# An antibody Fv against a Bacillales DUF2521 protein

Our starting design was an antibody Fv that lay across the helices of a DUF2521 domain-containing protein from Bacillales, with the heavy chain supplying most of the interface.

Target: MGIVMDFREKQRHKQLDSERRALQDLSFTKIEESVHSYFDQYLALVPAAGATGKEMCAEYALESFLLGSSMGRFGFYGEEMGKAFERSKIEFYALLDDFFDFWLFWGSDQESLSELQDVCRKYLYSWWTEGFNASLKRWRLKLH

Starting design: VH: QVQLQESGPGLVKPSQTLSLTCSFSGFSFSVSYMSFGWIRQPSGKGLEWLAYIYTLGNELYNPSLKSRLTISKDTSKNQVSLKITSVTAADTAVYFCARRRIGKLDYWGQGTLVTVSS VL: DIQMTQSTSSLSASVGDRVTITCRASQRIKNYLAWYQQKPGKAVKLLIYYASSLQSGVPSRFSGSGSGTDYTLTISSLQQEDFATYFCQQYSRPSYTFGQGTKLEIK

A model of the two together, with the target as the first chain:
């Protein structure tokens, strides 16, 4: 009891608590369905990356969901979703670049590379939106 | 309050199976939703990645260890485990578990020493 | 496997010094590189990810740079608590190899 938690330890605990709350709203079934809906044809072309490819798609969905969730309070205070998205735009497009590079890393020689990048963007934005809406709902419920 | 804590046997005889666990406290469902890795460090040497277990439960192993490794999650116990079969003195090391997030290892346990000796 | 080489195993420096630690990959890793700090008796800490991104809670005197195969960790003004061993790790593809480490010691 005599040890005071330092500032960095306190910040780390707050980050983990925030992530825990956001993860309560996440559905693995919905993530898996989304991965199949967006990426089945691309995963079929790289069978050696099948299970690993699905895992990475799920991880990027999680990150985009958490990013959107971090913006939900702005919606609660009256911002339109598009305006709230602009607050996270730099982080969102950095995540998209990483995700697309990951697909290129697995040896995607597909002539539809611009199409794949747009598929990645739409997938991540759908999860950003899910996170934003889930967080907004939790903010509204805490007022009861 | 969130911690990862490794637990292991301390001493293991050559040719036996080394079993390690990583207990995760502070989250009610974090093991189910998280990816983890095992890393080891022989005395006075560098770090060696052993295995990852991904969010959906798929596993990836360091190919240099030739299928001696098994990683698993036990969601009912909030634990991640590693087994290493047919151990030798070369397996003597400090063993770490860590939370993996998009490739990076952002939270580590303090490590547990395992010595392989007759 | 991608080999990670930290050509310097040990550095001596004084508080206040600017310190640079290097890491070379045997192949291009597209900035999927992390830096870790290890002190005896303490959990390993992530400092830098994606070559140059500072992990939350890490002091701003730490910075990362580089691209392709050559990467650098810089400590702009060394503090007493920075004496430790520093490892790089590539995470672009398996086996997610670490450099052998650079021990930073008091001069």
């Amino acid at each position: 009891m005599g040890i005071v938690m330092d500032f960095r330890e306190k910040q780390r605990h707050k980050q983990l608590d925030s992530e825990r709350r956001a993860l309560q709203d996440l559905s693995f079934t919905k993530i898996e369905e989304s991965v199949h809906s967006y990426f089945d044809q691309y995963l079929a072309l790289v069978p050696a990356a099948g299970a690993t490819g699905k895992e990475m798609c799920a991880e990027y969905a999680l990150e985009s969901f958490l990013l959107g969730s971090s913006m939900g309070r702005f919606g609660f205070y009256g911002e339109e979703m598009g305006k709230a998205f602009e607050r996270s735009k730099i982080e969102f497009y950095a995540l998209l670049d990483d995700f697309f590079d990951f697909w290129l890393f697995w040896g995607s020689d597909q002539e539809s590379l611009s199409e794949l990048q747009d598929v990645c963007r739409k997938y991540l934005y759908s999860w950003w939106t899910e996170g934003f809406n889930a967080s907004l709902k939790r903010w509204r419920l805490k007022l009861h | 309050q969130v911690q990862l804590q490794e637990s292991g046997p301390g001493l293991v005889k050559p040719s036996q199976t080394l079993s390690l666990t990583c207990s995760f406290s502070g989250f009610s469902f974090s093991v189910s939703y998280m990816s983890f890795g095992w890393i080891r460090q022989p005395s006075g040497k560098g770090l060696e990645w052993l295995a990852y277990i991904y969010t959906l439960g798929n596993e990836l192993y360091n190919p240099s260890l030739k299928s001696r490794l098994t990683i698993s999650k036990d969601t009912s116990k909030n634990q991640v485990s590693l087994k290493i079969t047919s151990v030798t003195a070369a397996d003597t090391a400090v063993y770490f578990c860590a939370r993996r997030r998009i490739g990076k290892l952002d939270y580590w346990g303090q490590g547990t020493l395992v010595t392989v000796s007759s | 496997d991608i080999q990670m080489t930290q050509s310097t195993s040990s550095l001596s420096a004084s508080v206040g010094d600017r310190v640079t630690i290097t890491c070379r990959a045997s192949q291009r890793i597209k900035n999927y590189l992390a830096w870790y700090q290890q002190k005896p008796g303490k959990a390993v800490k992530l400092l830098i990810y994606y070559a140059s991104s500072l992990q939350s809670g890490v002091p701003s005197r730490f910075s990362g740079s580089g691209s392709g195969t050559d990467y650098t960790l810089t400590i702009s003004s060394l503090q007493q608590e920075d004496f430790a061993t520093y490892f790089c790790q590539q995470y672009s593809r398996p086996s997610y190899t670490f450099g052998q480490g650079t021990k930073l010691e008091i001069k």

Everything we will discuss, structures and outcomes alike, is a model's prediction, plausible but untested by experiment. Numbering is sequential along each chain.

Heavy-chain CDR-H3 presented Arg99, Arg100 and Arg101 to an acidic patch formed by target Glu19, Glu59 and Glu63. CDR-H2 hydrogen-bonded to target Glu55, while the light-chain loops reached target Asp98 and Phe105.

## Light-chain Y32K/R93F

Our first mutant, Y32K/R93F, scored above the start, and both mutations were kept. Light-chain Tyr32 had hydrogen-bonded to the backbone of target Asp98, whereas lysine formed salt bridges with Asp98 and Asp101. Light-chain Arg93 had rested against target Phe105; phenylalanine also reached Thr52, Phe102 and Trp106. Either charge pairing or aromatic packing could explain the gain.

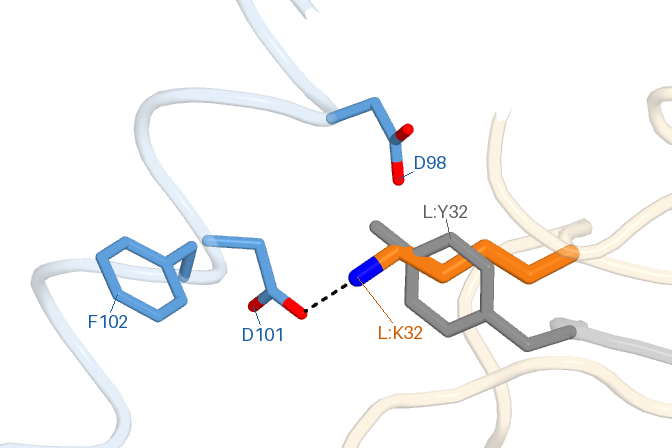
Light-chain Y32K, with the old side chain gray, the new one orange, and target Asp98, Asp101 and Phe102 blue. Here and below, any dashes link polar atoms that lie close in one sampled model; only those that persist from model to model count as bonds in the text.

## Heavy-chain R101N and light-chain S56Q

R101N/S56Q was predicted to impair binding and was dropped. Heavy-chain Arg101 had formed salt bridges with target Glu19 and Glu63, but neutral asparagine offered only hydrogen bonding to Glu63. Light-chain position 56 also lost its hydrogen bond to target Gln15.

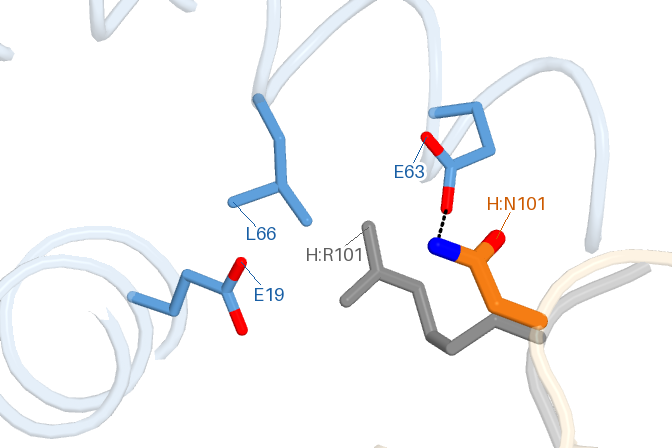
Heavy-chain R101N beside target Glu19, Glu63 and Leu66.

## Heavy-chain Y33G and light-chain F93Y

Y33G/F93Y scored level with the best design so far and was not kept. Heavy-chain Gly33 gave up tyrosine's hold on target Leu26 and Phe28, and light-chain Tyr93 retained only target Phe105. The contacts don't explain why these losses cost so little.

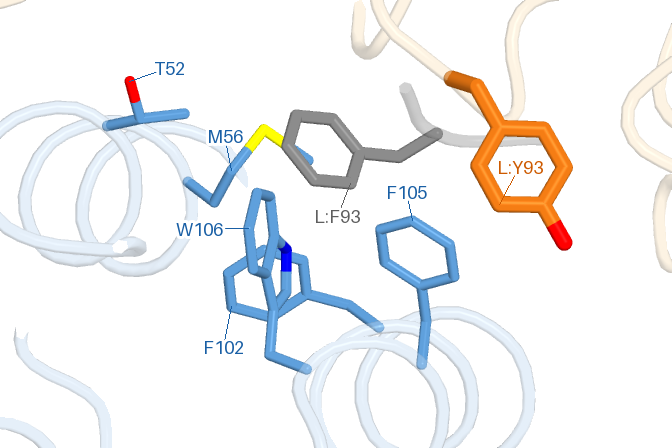
Light-chain F93Y with target Thr52, Phe102, Phe105 and Trp106.

## Heavy-chain Y54F/T55S

Y54F/T55S was predicted to be tolerated, without a gain, and was set aside. The ring at heavy-chain position 54 stayed against target Glu55 and Met56 without its hydroxyl. Next door, serine hydrogen-bonded to target Glu59 where threonine's backbone had engaged Glu55, perhaps an even trade.

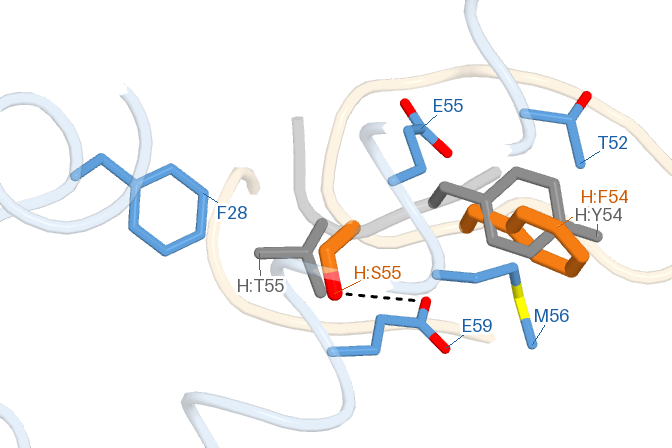
Heavy-chain Y54F/T55S near target Thr52, Glu55, Met56 and Glu59.

## Heavy-chain S32F/I102H

The calculation disfavored S32F/I102H, so neither mutation stayed. Heavy-chain Phe32 lost serine's faint contact with target Phe28. Heavy-chain His102 kept isoleucine's target neighbors, Glu59, Tyr60 and Glu63, and added Leu95. Notice that a wider reach did not ensure a gain; a polar ring may have fitted less comfortably here.

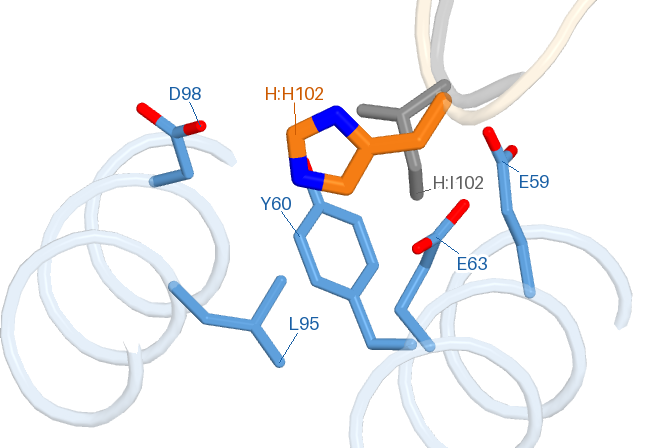
Heavy-chain I102H among target Glu59, Tyr60, Glu63 and Leu95.

## Heavy-chain R101Y and light-chain P94Y

The R101Y/P94Y mutant was expected to be a weaker binder and was discarded. Heavy-chain Tyr101 leaned on target Leu66, abandoning arginine's salt bridges, while light-chain Tyr94 only grazed target Phe105, where proline had nestled. The pose shifted too, and CDR-H2 lost some contact with target Glu55.

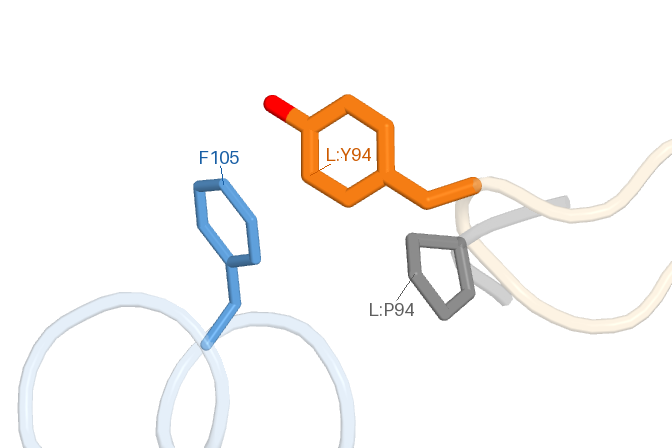
Light-chain P94Y by target Phe105, with the old binder overlaid on the new pose.

## Heavy-chain R100K/I102Y

R100K/I102Y scored below the best design so far and went no further. Heavy-chain Lys100 preserved the salt bridge to target Glu59. Heavy-chain Tyr102, however, left target Glu59 and Tyr60 while gaining Leu95. Both rings tried there had appeared in disfavored mutants, hinting that isoleucine fitted better, though neither was tested alone.

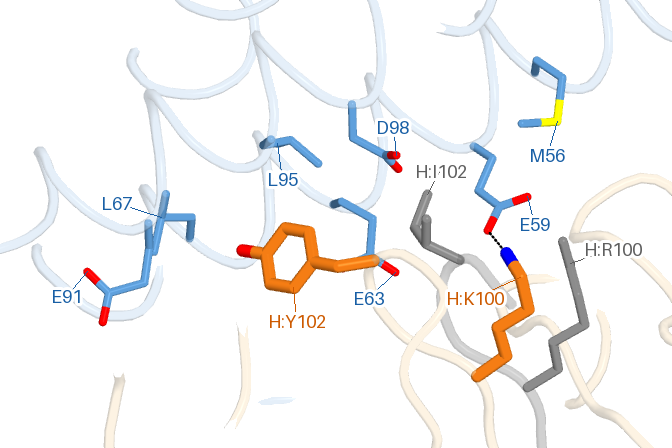
Heavy-chain R100K/I102Y with target Glu59, Glu63 and Leu95.

## Heavy-chain F27Y and light-chain S56Q

F27Y/S56Q was predicted to leave binding about unchanged and was not adopted. Heavy-chain Tyr27 settled against target Arg20, which phenylalanine had only brushed, while light-chain Gln56 again lacked serine's hydrogen bond to target Gln15. Tolerance of S56Q here suggests that heavy-chain R101N caused the earlier setback.

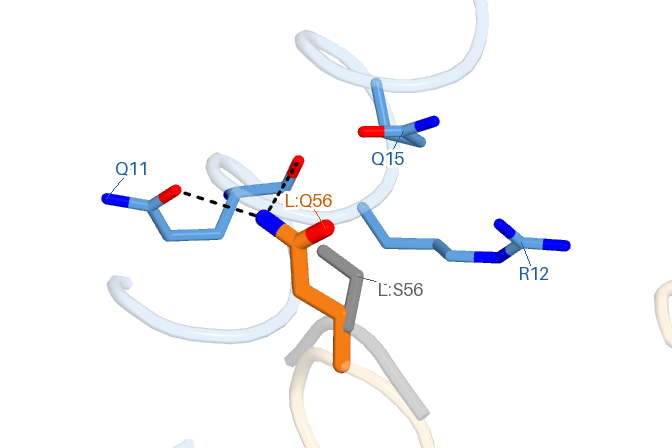
Light-chain S56Q near target Gln11, Arg12 and Gln15.

## Heavy-chain R101K and light-chain P94A

The calculation was indifferent to R101K/P94A, so the best design so far stood. Light-chain Ala94 lost proline's contact with target Phe105, but heavy-chain Lys101 maintained the salt bridges to target Glu19 and Glu63. Recall asparagine and tyrosine at that position: positive charge seems to have been what mattered.

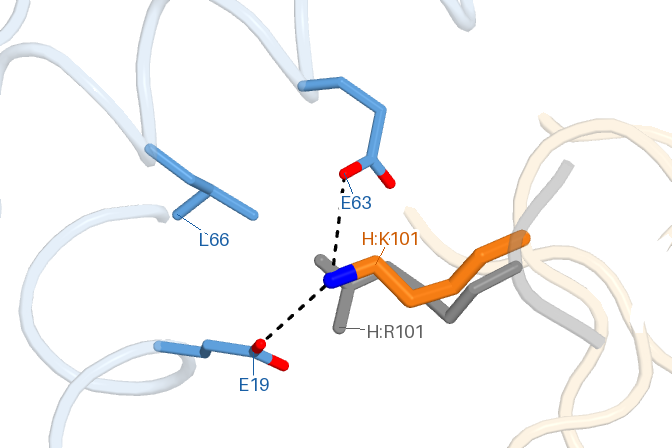
Heavy-chain R101K beside target Glu19, Glu63 and Leu66.

## Heavy-chain S28Y/T55L

S28Y/T55L was predicted to improve binding and became the best design so far. Heavy-chain Ser28 had scarcely reached target Arg20; tyrosine lay along His13, Leu16, Asp17 and Arg20, hydrogen-bonding to His13. Heavy-chain Leu55 kept the backbone hydrogen bond to target Glu55 and added contact with Phe28, Ala58, Glu59 and Leu62. Both larger side chains plausibly buried surface that had been left exposed.

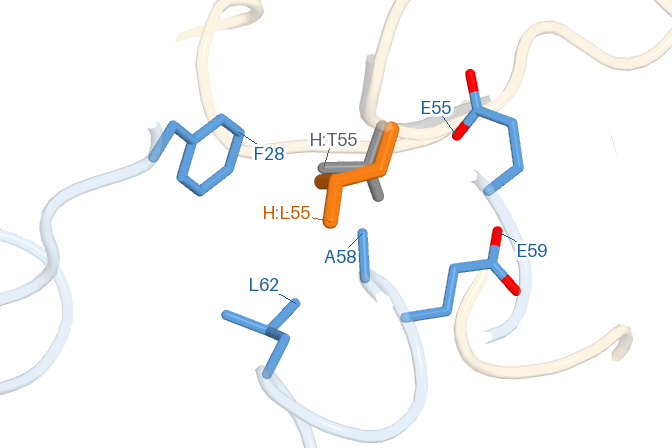
Heavy-chain T55L among target Phe28, Glu55, Ala58, Glu59 and Leu62.

## Heavy-chain R99K and light-chain K30I

R99K/K30I scored about the same as that design and was left behind. Heavy-chain Lys99 lost the salt bridge to target Glu19 despite retaining its charge. Light-chain Ile30 exchanged a salt bridge with target Asp101 for hydrophobic contact with Leu104 and Phe105, which may have compensated.

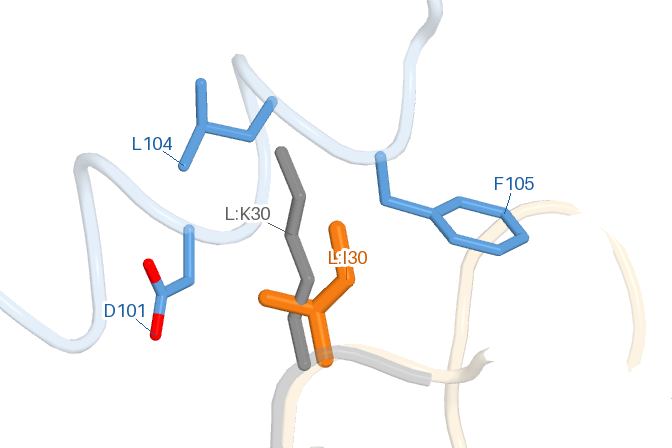
Light-chain K30I by target Asp101, Leu104 and Phe105, with the old binder overlaid on the new pose.

## Heavy-chain Y28S/L56F

Y28S/L56F was predicted to be neutral and was not carried forward. Restoring heavy-chain Ser28 left only target Arg20 in contact there, while heavy-chain Phe56 kept leucine's partners and added target Glu32. Perhaps heavy-chain Leu55 had supplied most of the earlier gain, or perhaps phenylalanine offset the missing tyrosine.

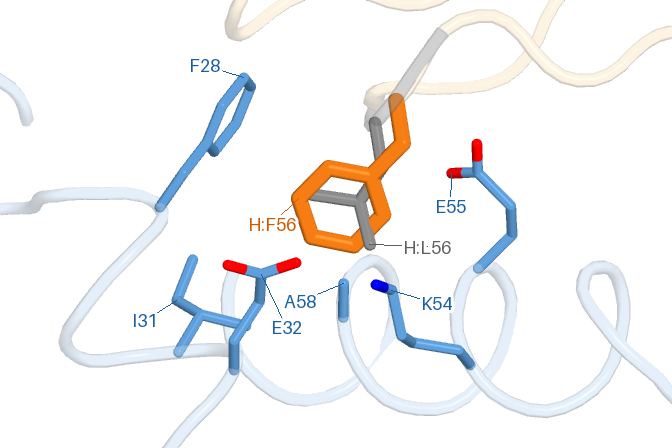
Heavy-chain L56F with target Phe28, Glu32, Glu55 and Ala58.

## Heavy-chain Y33V and light-chain K32H

The calculation favored Y33V/K32H, and both mutations were kept. Heavy-chain Val33 held tyrosine's contact with target Phe28 and added Leu23, a hydrophobic setting suited to valine. Light-chain His32 replaced lysine's salt bridge to target Asp98 with hydrogen bonds to its side chain and backbone, and rested against Asp101 and Phe102. Close fit may have mattered more than charge here, though we cannot separate the mutations.

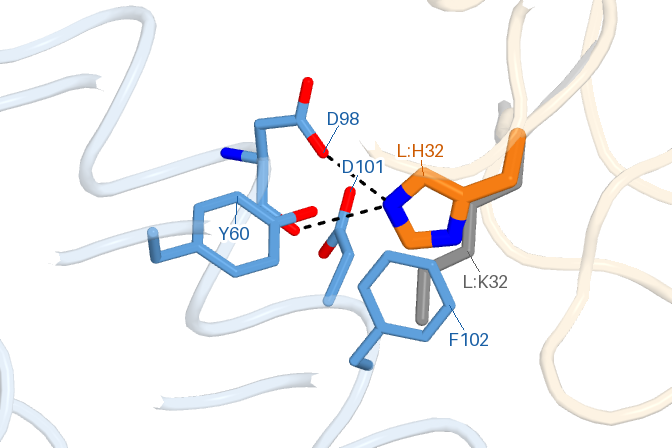
Light-chain K32H by target Asp98, Asp101 and Phe102, with the old binder overlaid on the new pose.

## Heavy-chain L56H/R99Y

L56H/R99Y was predicted to be damaging and was rejected. Heavy-chain His56 gained hydrogen bonds to target Glu32 and Glu55 but lost leucine's contact with Ala58. Heavy-chain Tyr99 lost the salt bridge to target Glu19. Because the tolerated mutant with lysine there had also lost it, that bridge alone may not explain the decline.

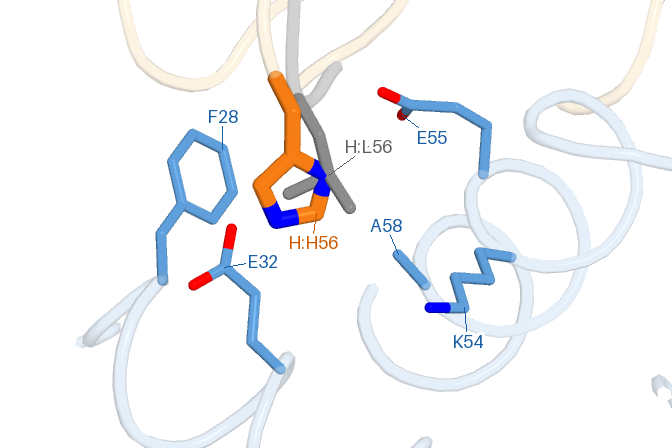
Heavy-chain L56H with target Phe28, Glu32, Glu55 and Ala58.

## What this target wants from a binder

The best design overall carried heavy-chain S28Y/Y33V/T55L and light-chain Y32H/R93F. It scored far above the start, with a confidently predicted interface.

Final design: VH: QVQLQESGPGLVKPSQTLSLTCSFSGFYFSVSVMSFGWIRQPSGKGLEWLAYIYLLGNELYNPSLKSRLTISKDTSKNQVSLKITSVTAADTAVYFCARRRIGKLDYWGQGTLVTVSS VL: DIQMTQSTSSLSASVGDRVTITCRASQRIKNHLAWYQQKPGKAVKLLIYYASSLQSGVPSRFSGSGSGTDYTLTISSLQQEDFATYFCQQYSFPSYTFGQGTKLEIK

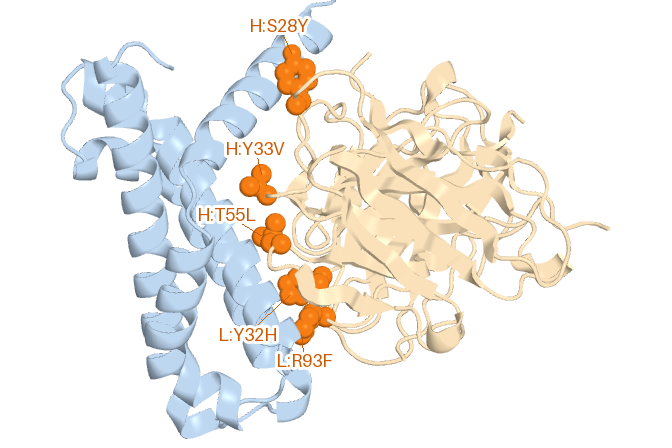
The final complex, with the target pale blue, the binder pale orange, and side chains differing from the start as orange spheres.

So what should we take away, remembering that mutations always came in pairs? At the center, the predictions favored positive charge facing target Glu19, Glu59 and Glu63. Heavy-chain arginines 99 to 101 supplied it, and the case was clearest at 101, where lysine also served.

Around that center, they favored hydrophobic coverage: heavy-chain Val33, Leu55 and Leu56 around target Phe28, with CDR-H2 still hydrogen-bonded to target Glu55, and possibly heavy-chain Tyr28 along target Leu16. They also favored an aromatic light-chain Phe93 against target Phe102 and Trp106, and a hydrogen-bonding light-chain His32 beside target Asp98.

The predictions argued against neutral residues at heavy-chain 101, rings in place of heavy-chain Ile102, and heavy-chain L56H/R99Y, even when such changes brought new contacts.